Q: What is the target, and where does the binder sit?

A: It is an XRE family transcriptional regulator, possibly just one domain. The binder, a nanobody, covers a patch of helices and loops that mixes hydrophobic and charged side chains. All structures and outcomes here are computed, not measured.

Q: These are the starting sequences, each numbered sequentially, with no antibody scheme.

Target: MLTSIGRFLRKLRIDNGEILKDMAEALGVSSAFLSAVENGKKKMPEGWIEKLKSIYSFTAEQAEELQAAVIDTNDAVELNLQNATPGNRALAISFAREFDSLDDETSKKIFEILKRRKGD

Nanobody: QVQLVESGGGLVQAGGSLRLSCAASGFTFPPRSVWWYRQAPGKEREWVAAIYTRSGRTWYADSVKGRFTISRDNAKNTVYLQMNSLKPEDTAVYYCNVYNEDPNGNLKDYWGQGTQVTVSA

Modelled complex:
Amino acid sequence: MLTSIGRFLRKLRIDNGEILKDMAEALGVSSAFLSAVENGKKKMPEGWIEKLKSIYSFTAEQAEELQAAVIDTNDAVELNLQNATPGNRALAISFAREFDSLDDETSKKIFEILKRRKGD
Amino acid sequence: QVQLVESGGGLVQAGGSLRLSCAASGFTFPPRSVWWYRQAPGKEREWVAAIYTRSGRTWYADSVKGRFTISRDNAKNTVYLQMNSLKPEDTAVYYCNVYNEDPNGNLKDYWGQGTQVTVSA
């Protein structure tokens, strides 16, 4: 089954007049490996996003599309804590621990807090 | 033992030329592509050029097009970056990079230690 990453990569190849082998060569892998990533049988390697952006000269919209495709395919998001304040680091760890147990009421409250913050 | 070694950096006046080398050794399979990046102090690492080792196809960042030429010698597992018409803003540490399989078949991102290029006004 073709993943969201796979659909993005195939469209990118079509728009640039390339075949699977061309993109696989750029990414340092076999065509079979690239196909496996596109079909969700292997995880997309770290660092592919930067290489793709470099060669294909992504628009901001394409960069956002790929990021969304990665999230949709992986069913996961990551928070980089390297520059986090001590308070935000503790919050991120607590949130990750409790995420699966949040009820709908609590989730809505958290979402509302985040929306109000952006509105301010 | 997998290794990427950059060489050929140095001090050169603006308008001058340098030729960088990236020698790859110890890989079970030859790299399918070789990438050049550079990083100036206090700045993020920036892509410069890339070459596909099988087809010989090349790509360049807009900032270096027409001045830099990437080439390969597959017999020596070496990639070259010919840098002409150098400008002070080309001053950086230049790194080569490959994405390739380790001996266990896991895909890994390999970087050399870098070579310093300094272009004086």

Each trial mutates the template, the best design so far. What does W59Y do in trial 1?

A: The binder's Trp59, in CDR2, packs against target Ile55. With tyrosine, the design is a far poorer predicted binder and has no reliable pose. The smaller, more polar ring probably covers this hydrophobic spot less well.

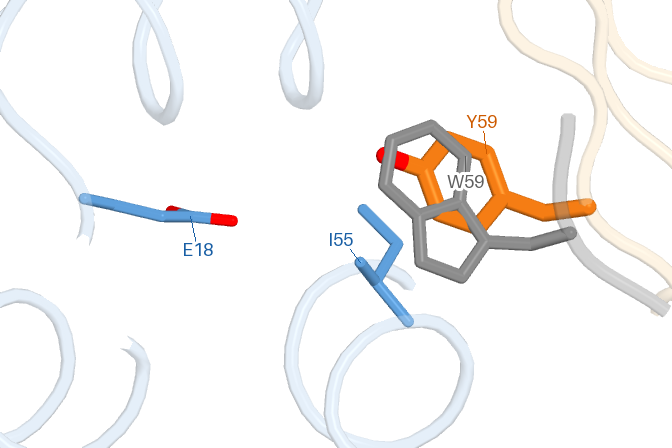
W59Y near target Glu18 and Ile55, with the old side chain gray, the new one orange and target residues blue. In every panel, a dashed line is a polar contact in that particular model; the description keeps to bonds found in a majority of the models.

Q: Trial 2 pairs Y52K with T53S. What happens?

A: In CDR2, Tyr52 lies against target Glu25, Ala26 and Ile55, while Thr53 only grazes Glu25. The pair gives a much poorer predicted binder that cannot be placed with confidence. Losing the ring's packing is a plausible cause, but neither mutation is tested alone.

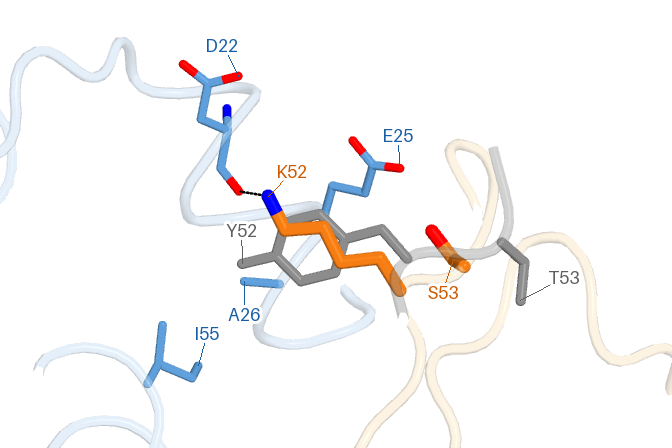
Y52K and T53S with target Asp22, Glu25, Ala26 and Ile55.

Q: And S33R in trial 3?

A: Ser33, in CDR1, hydrogen-bonds to the target backbone at Glu25 and Ala26. This variant is a far poorer predicted binder, with no dependable pose. So close to the target's main chain, arginine probably lacks room.

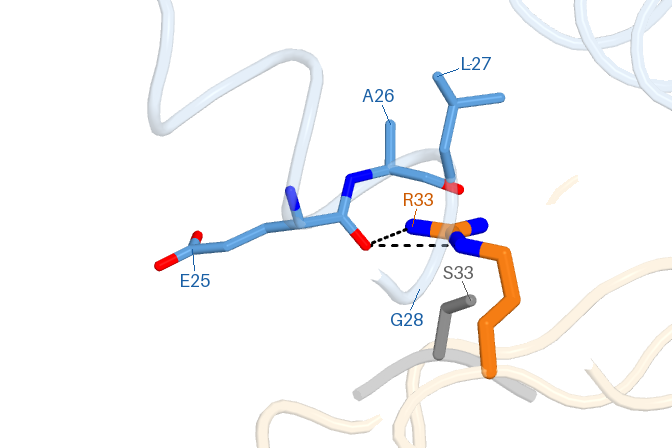
S33R beside target Glu25, Ala26, Leu27 and Gly28.

Q: What about L107V in trial 4?

A: Leu107, in CDR3, rests on target Val29, Phe33 and Pro45. Valine makes a far better predicted binder, which becomes the template. It keeps all three contacts, while binder Glu101 and Asn106 gain hydrogen bonds to target Ser30 and Lys42. Target Ala26 trades its contacts with binder Ser33 and Tyr52 for one with Trp59. The shorter side chain may let CDR3 settle closer.

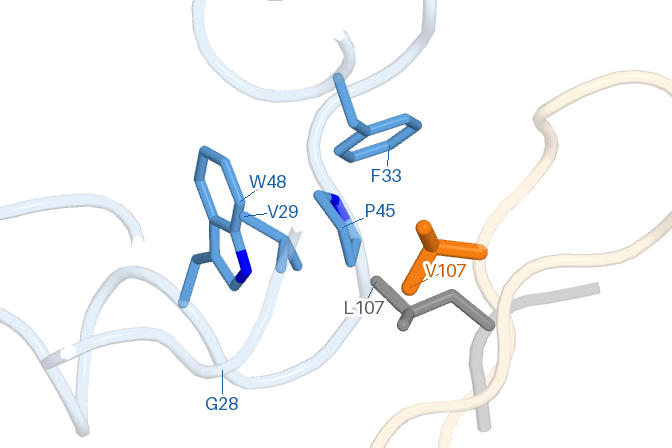
L107V among target Val29, Phe33, Pro45 and Trp48.

Q: How do N97Y and G105R fare in trial 5?

A: Both are in CDR3, where Asn97 hydrogen-bonds to target Lys51 and Gly105 hardly reaches target Phe33 and Lys42. The result is a much poorer predicted binder, and no convincing pose emerges. Tyrosine could crowd the target's Lys51, or arginine could repel its Lys42; the effects cannot be separated.

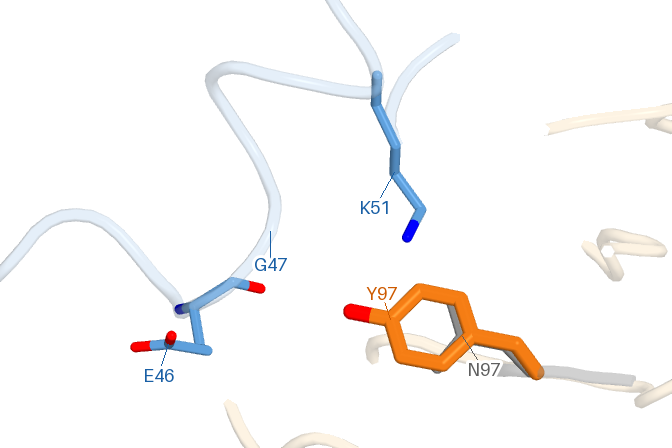
N97Y near target Glu46, Gly47 and Lys51, with the variant laid onto the earlier design's pose.

Q: Trial 6 combines S33T and G105L. What follows?

A: Binder Ser33 now bonds to the target backbone only at Glu25, and Gly105 offers little contact. This design is a better predicted binder, and both mutations enter the template. Thr33 keeps the bond, while Leu105 packs on target Ala32 and Phe33 and hydrogen-bonds through its backbone to Lys42. Binder Arg57 gains a bond to the target's Asp22 backbone, though binder Arg32 loses its packing. Covering the hydrophobic patch may help, but neither mutation can be credited alone.

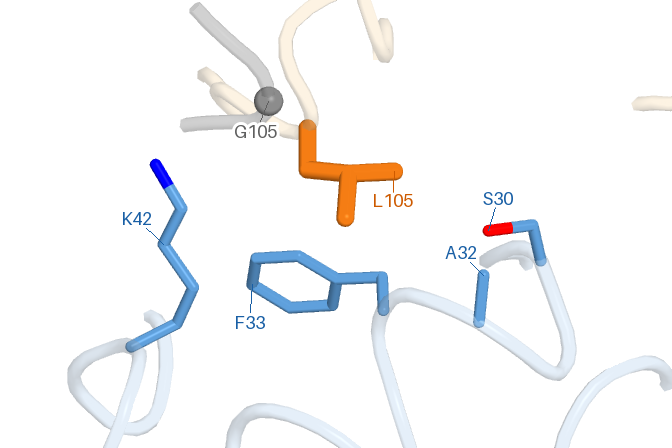
G105L with target Ser30, Ala32, Phe33 and Lys42.

Q: What do Y99V and D109N do in trial 7?

A: Tyr99, in CDR3, packs on target Val29, Pro45, Trp48 and Lys51 and hydrogen-bonds to the Glu46 backbone. Binder Asp109 sits near the like charge of that glutamate. Together the mutations yield a far poorer predicted binder. Both new residues only brush the target, binder Asn97 loses its bond to target Lys51, and binder Val107 loses some packing. Removing the ring probably outweighs any relief of repulsion.

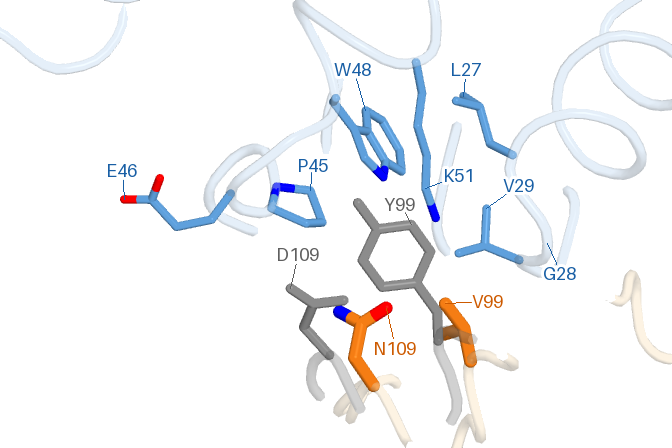
Y99V and D109N with target Val29, Pro45, Glu46, Trp48 and Lys51.

Q: And N104R in trial 8?

A: Asn104, in CDR3, hydrogen-bonds through its backbone to target Lys42. The variant is a comparable predicted binder, so the template stays. Arginine makes only a glancing contact with that lysine, suggesting that neither the bond nor this side chain contributes much.

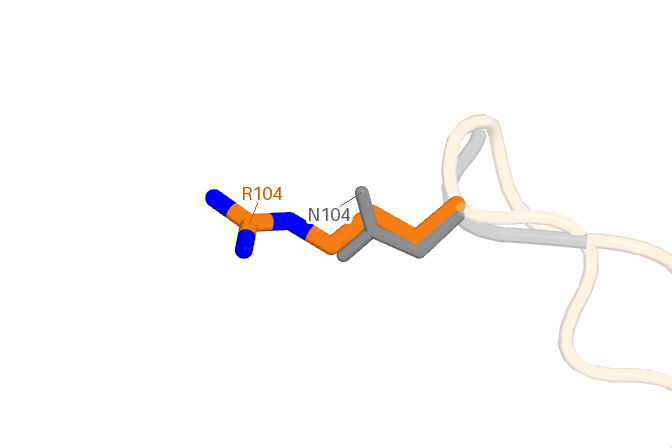
N104R, with no target residue close enough to be drawn.

Q: Trial 9 joins Y52K to N106G. How does it go?

A: Binder Tyr52 now packs only on target Glu25, and Asn106 in CDR3 hydrogen-bonds to target Lys42. The design is a much poorer predicted binder, with an uncertain pose. Lysine might seem suited to a nearby glutamate, but the pair removes both a ring and a hydrogen bond, and glycine may loosen the loop.

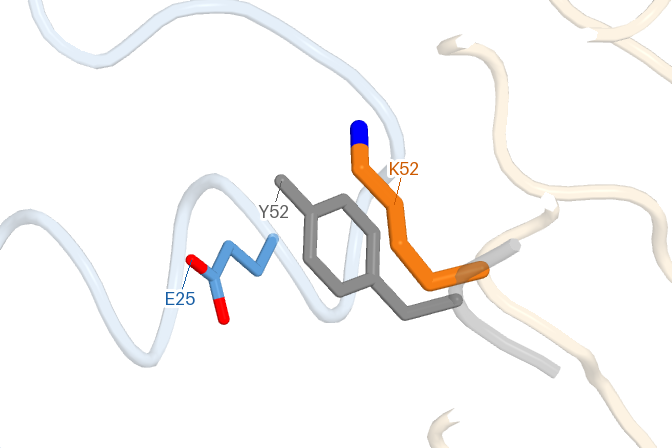
Y52K beside target Glu25.

Q: What does L105M change in trial 10?

A: Binder Leu105 covers target Ala32 and Phe33, with its backbone bonded to Lys42. Methionine gives an equally good predicted binder and is not carried forward. It keeps those contacts and adds packing on Lys42, while binder Tyr99 loses touch with target Val29. Either hydrophobic side chain seems to serve.

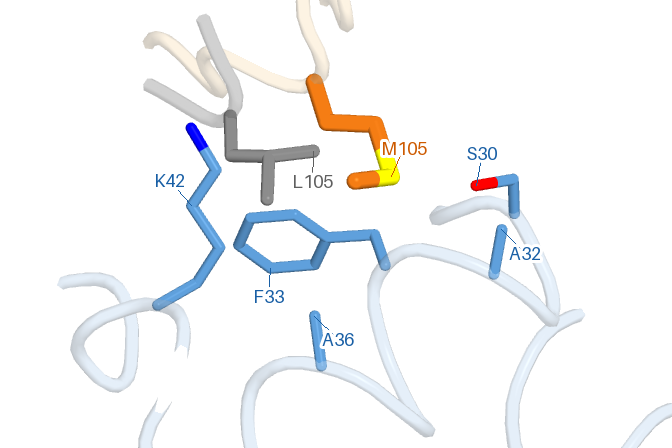
L105M with target Ala32, Phe33, Ala36 and Lys42.

Q: How about T33H in trial 11?

A: Binder Thr33 hydrogen-bonds to the target's Glu25 backbone. With histidine, this is a far poorer predicted binder. The bond survives and the ring packs on target Glu25 and Gly28, but binder Arg57 loses its links to target Glu18 and Asp22, and binder Val107 leaves target Pro45. As with arginine, bulk here probably displaces the nanobody.

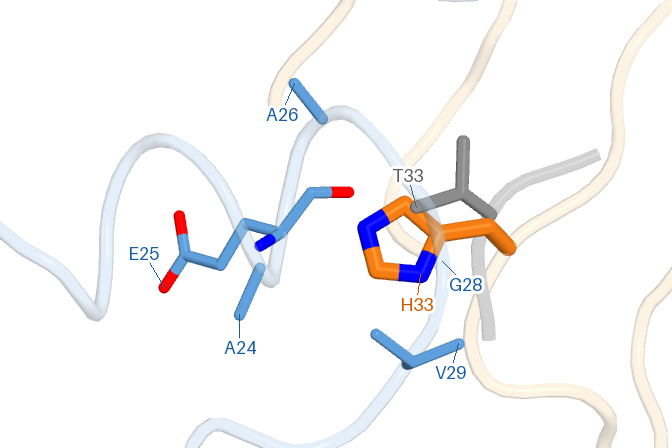
T33H near target Glu25, Ala26 and Gly28.

Q: What comes of E101S in trial 12?

A: Glu101, in CDR3, packs on target Ser30 and hydrogen-bonds to its side chain and backbone. Serine makes a poorer predicted binder. It holds no lasting contact, binder Leu105 loses its contacts with target Ala32 and Lys42, and binder Arg57 loses a salt bridge to target Glu25. Glutamate's reach and carboxylate probably steady the loop.

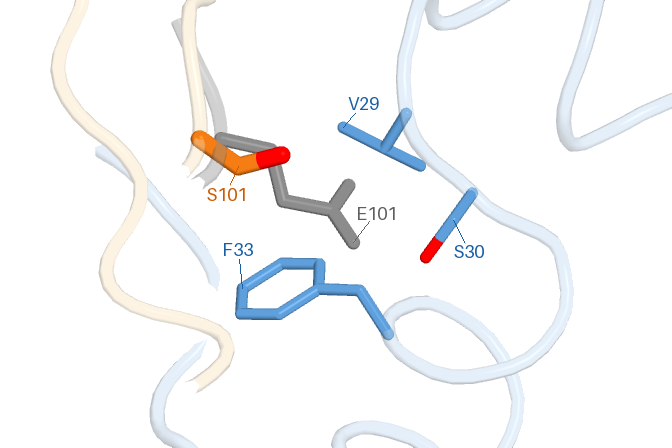
E101S with target Val29, Ser30 and Phe33.

Q: And V107A in trial 13?

A: Binder Val107 packs on target Val29, Phe33 and Pro45. The variant is about as good a predicted binder, and the template keeps valine. Alanine makes no persistent contact, but binder Tyr99 and Glu101 move onto target Phe33. Tyr99 gives up target Glu46 and Trp48, and binder Tyr37 releases target Lys51. Neighbours apparently compensate, so avoiding leucine's bulk may matter more than valine's own packing.

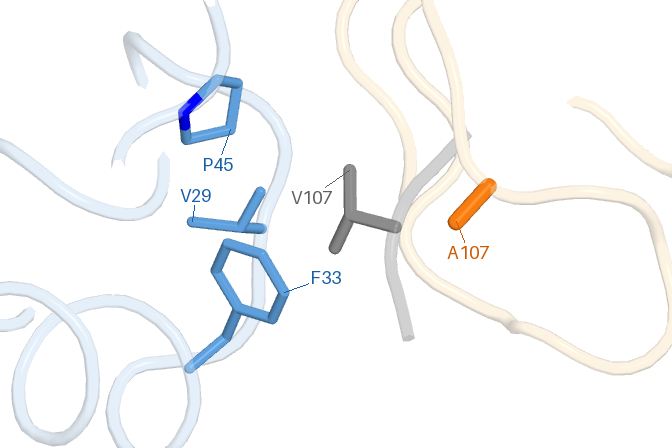
V107A facing target Val29, Phe33 and Pro45.

Q: Trial 14 brings W35M and R57Y. What is the result?

A: Trp35, in CDR1, packs on target Lys51 and Ile55. Arg57, in CDR2, forms salt bridges with target Glu18 and Glu25 and bonds to the Asp22 backbone. Replacing both leaves a much poorer predicted binder without a credible pose. A broad ring and a complementary charge disappear together, and either loss could be responsible.

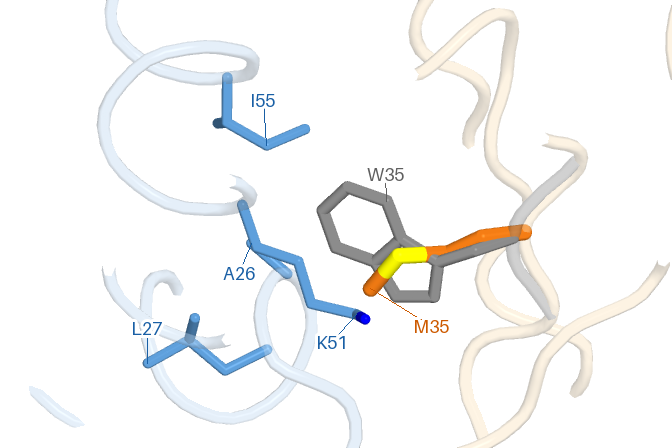
W35M near target Ala26, Leu27, Lys51 and Ile55, with the variant laid onto the earlier design's pose.

Q: What about Y52K with Y99D in trial 15?

A: Binder Tyr52 lies on target Glu25, and binder Tyr99 spans target Val29, Pro45, Trp48 and Lys51. The outcome is a far poorer predicted binder, with no settled pose. Burying aspartate among mostly hydrophobic groups is probably costly, though Y52K also appears in two other variants that fare this badly.

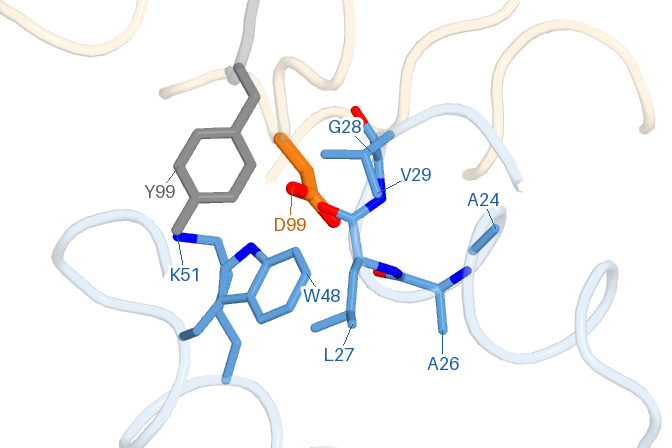
Y99D near target Val29, Trp48 and Lys51, with the variant laid onto the earlier design's pose.

Q: How does Y99W do in trial 16?

A: Besides its packing, binder Tyr99 hydrogen-bonds to the target's Glu46 backbone. Tryptophan gives a poorer predicted binder. It packs on target Pro45, Gly47, Trp48 and Lys51 but lacks that bond and the Val29 contact. Binder Val107 also leaves target Val29, and binder Leu105 loses its bond to target Lys42. The site seems to suit tyrosine's size and hydroxyl.

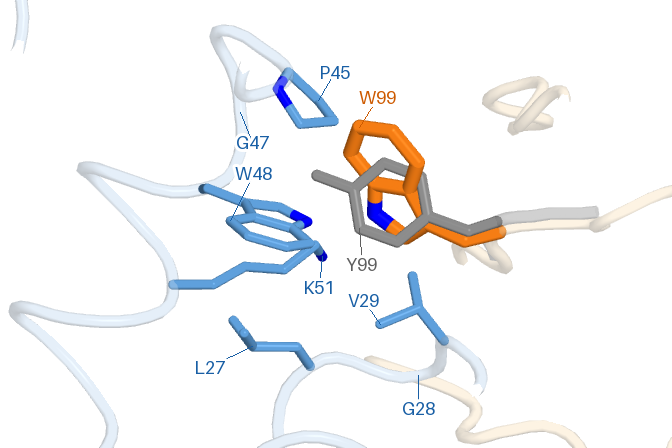
Y99W with target Val29, Pro45, Gly47, Trp48 and Lys51.

Q: Which design is best overall?

A: The one from trial 6, carrying S33T, G105L and L107V. It is a far better predicted binder than the start, with a confidently modelled interface.

Final nanobody: QVQLVESGGGLVQAGGSLRLSCAASGFTFPPRTVWWYRQAPGKEREWVAAIYTRSGRTWYADSVKGRFTISRDNAKNTVYLQMNSLKPEDTAVYYCNVYNEDPNLNVKDYWGQGTQVTVSA

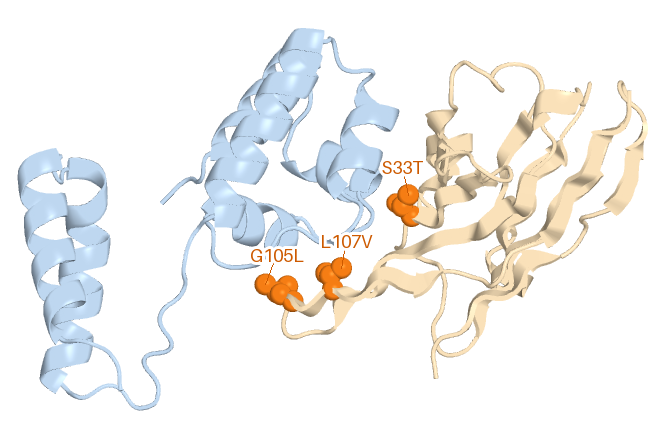
The final complex, with the target pale blue, the binder pale orange and side chains that differ from the start as orange spheres.

Q: What does this target want from a binder?

A: The predictions favor aromatic cover for its hydrophobic surface: binder Trp59 on target Ile55, and binder Tyr99 across target Val29, Pro45 and Trp48. Binder Trp35 and Tyr52 look worth keeping too, though they are only changed alongside other positions. Leucine or methionine at binder position 105 suits target Ala32 and Phe33.

Among polar contacts, the predictions favor binder Glu101 reaching target Ser30. The best model also sets binder Arg57 against target Glu18 and Glu25, binder Tyr37 and Asn97 against target Lys51, and binder Asn106 against target Lys42, though none of these is tested alone.

Tight spots favor small side chains: serine or threonine at binder position 33, and valine or alanine at 107. Avoid bulk at those two, shortening Glu101, and replacing the interface rings, even with other aromatics.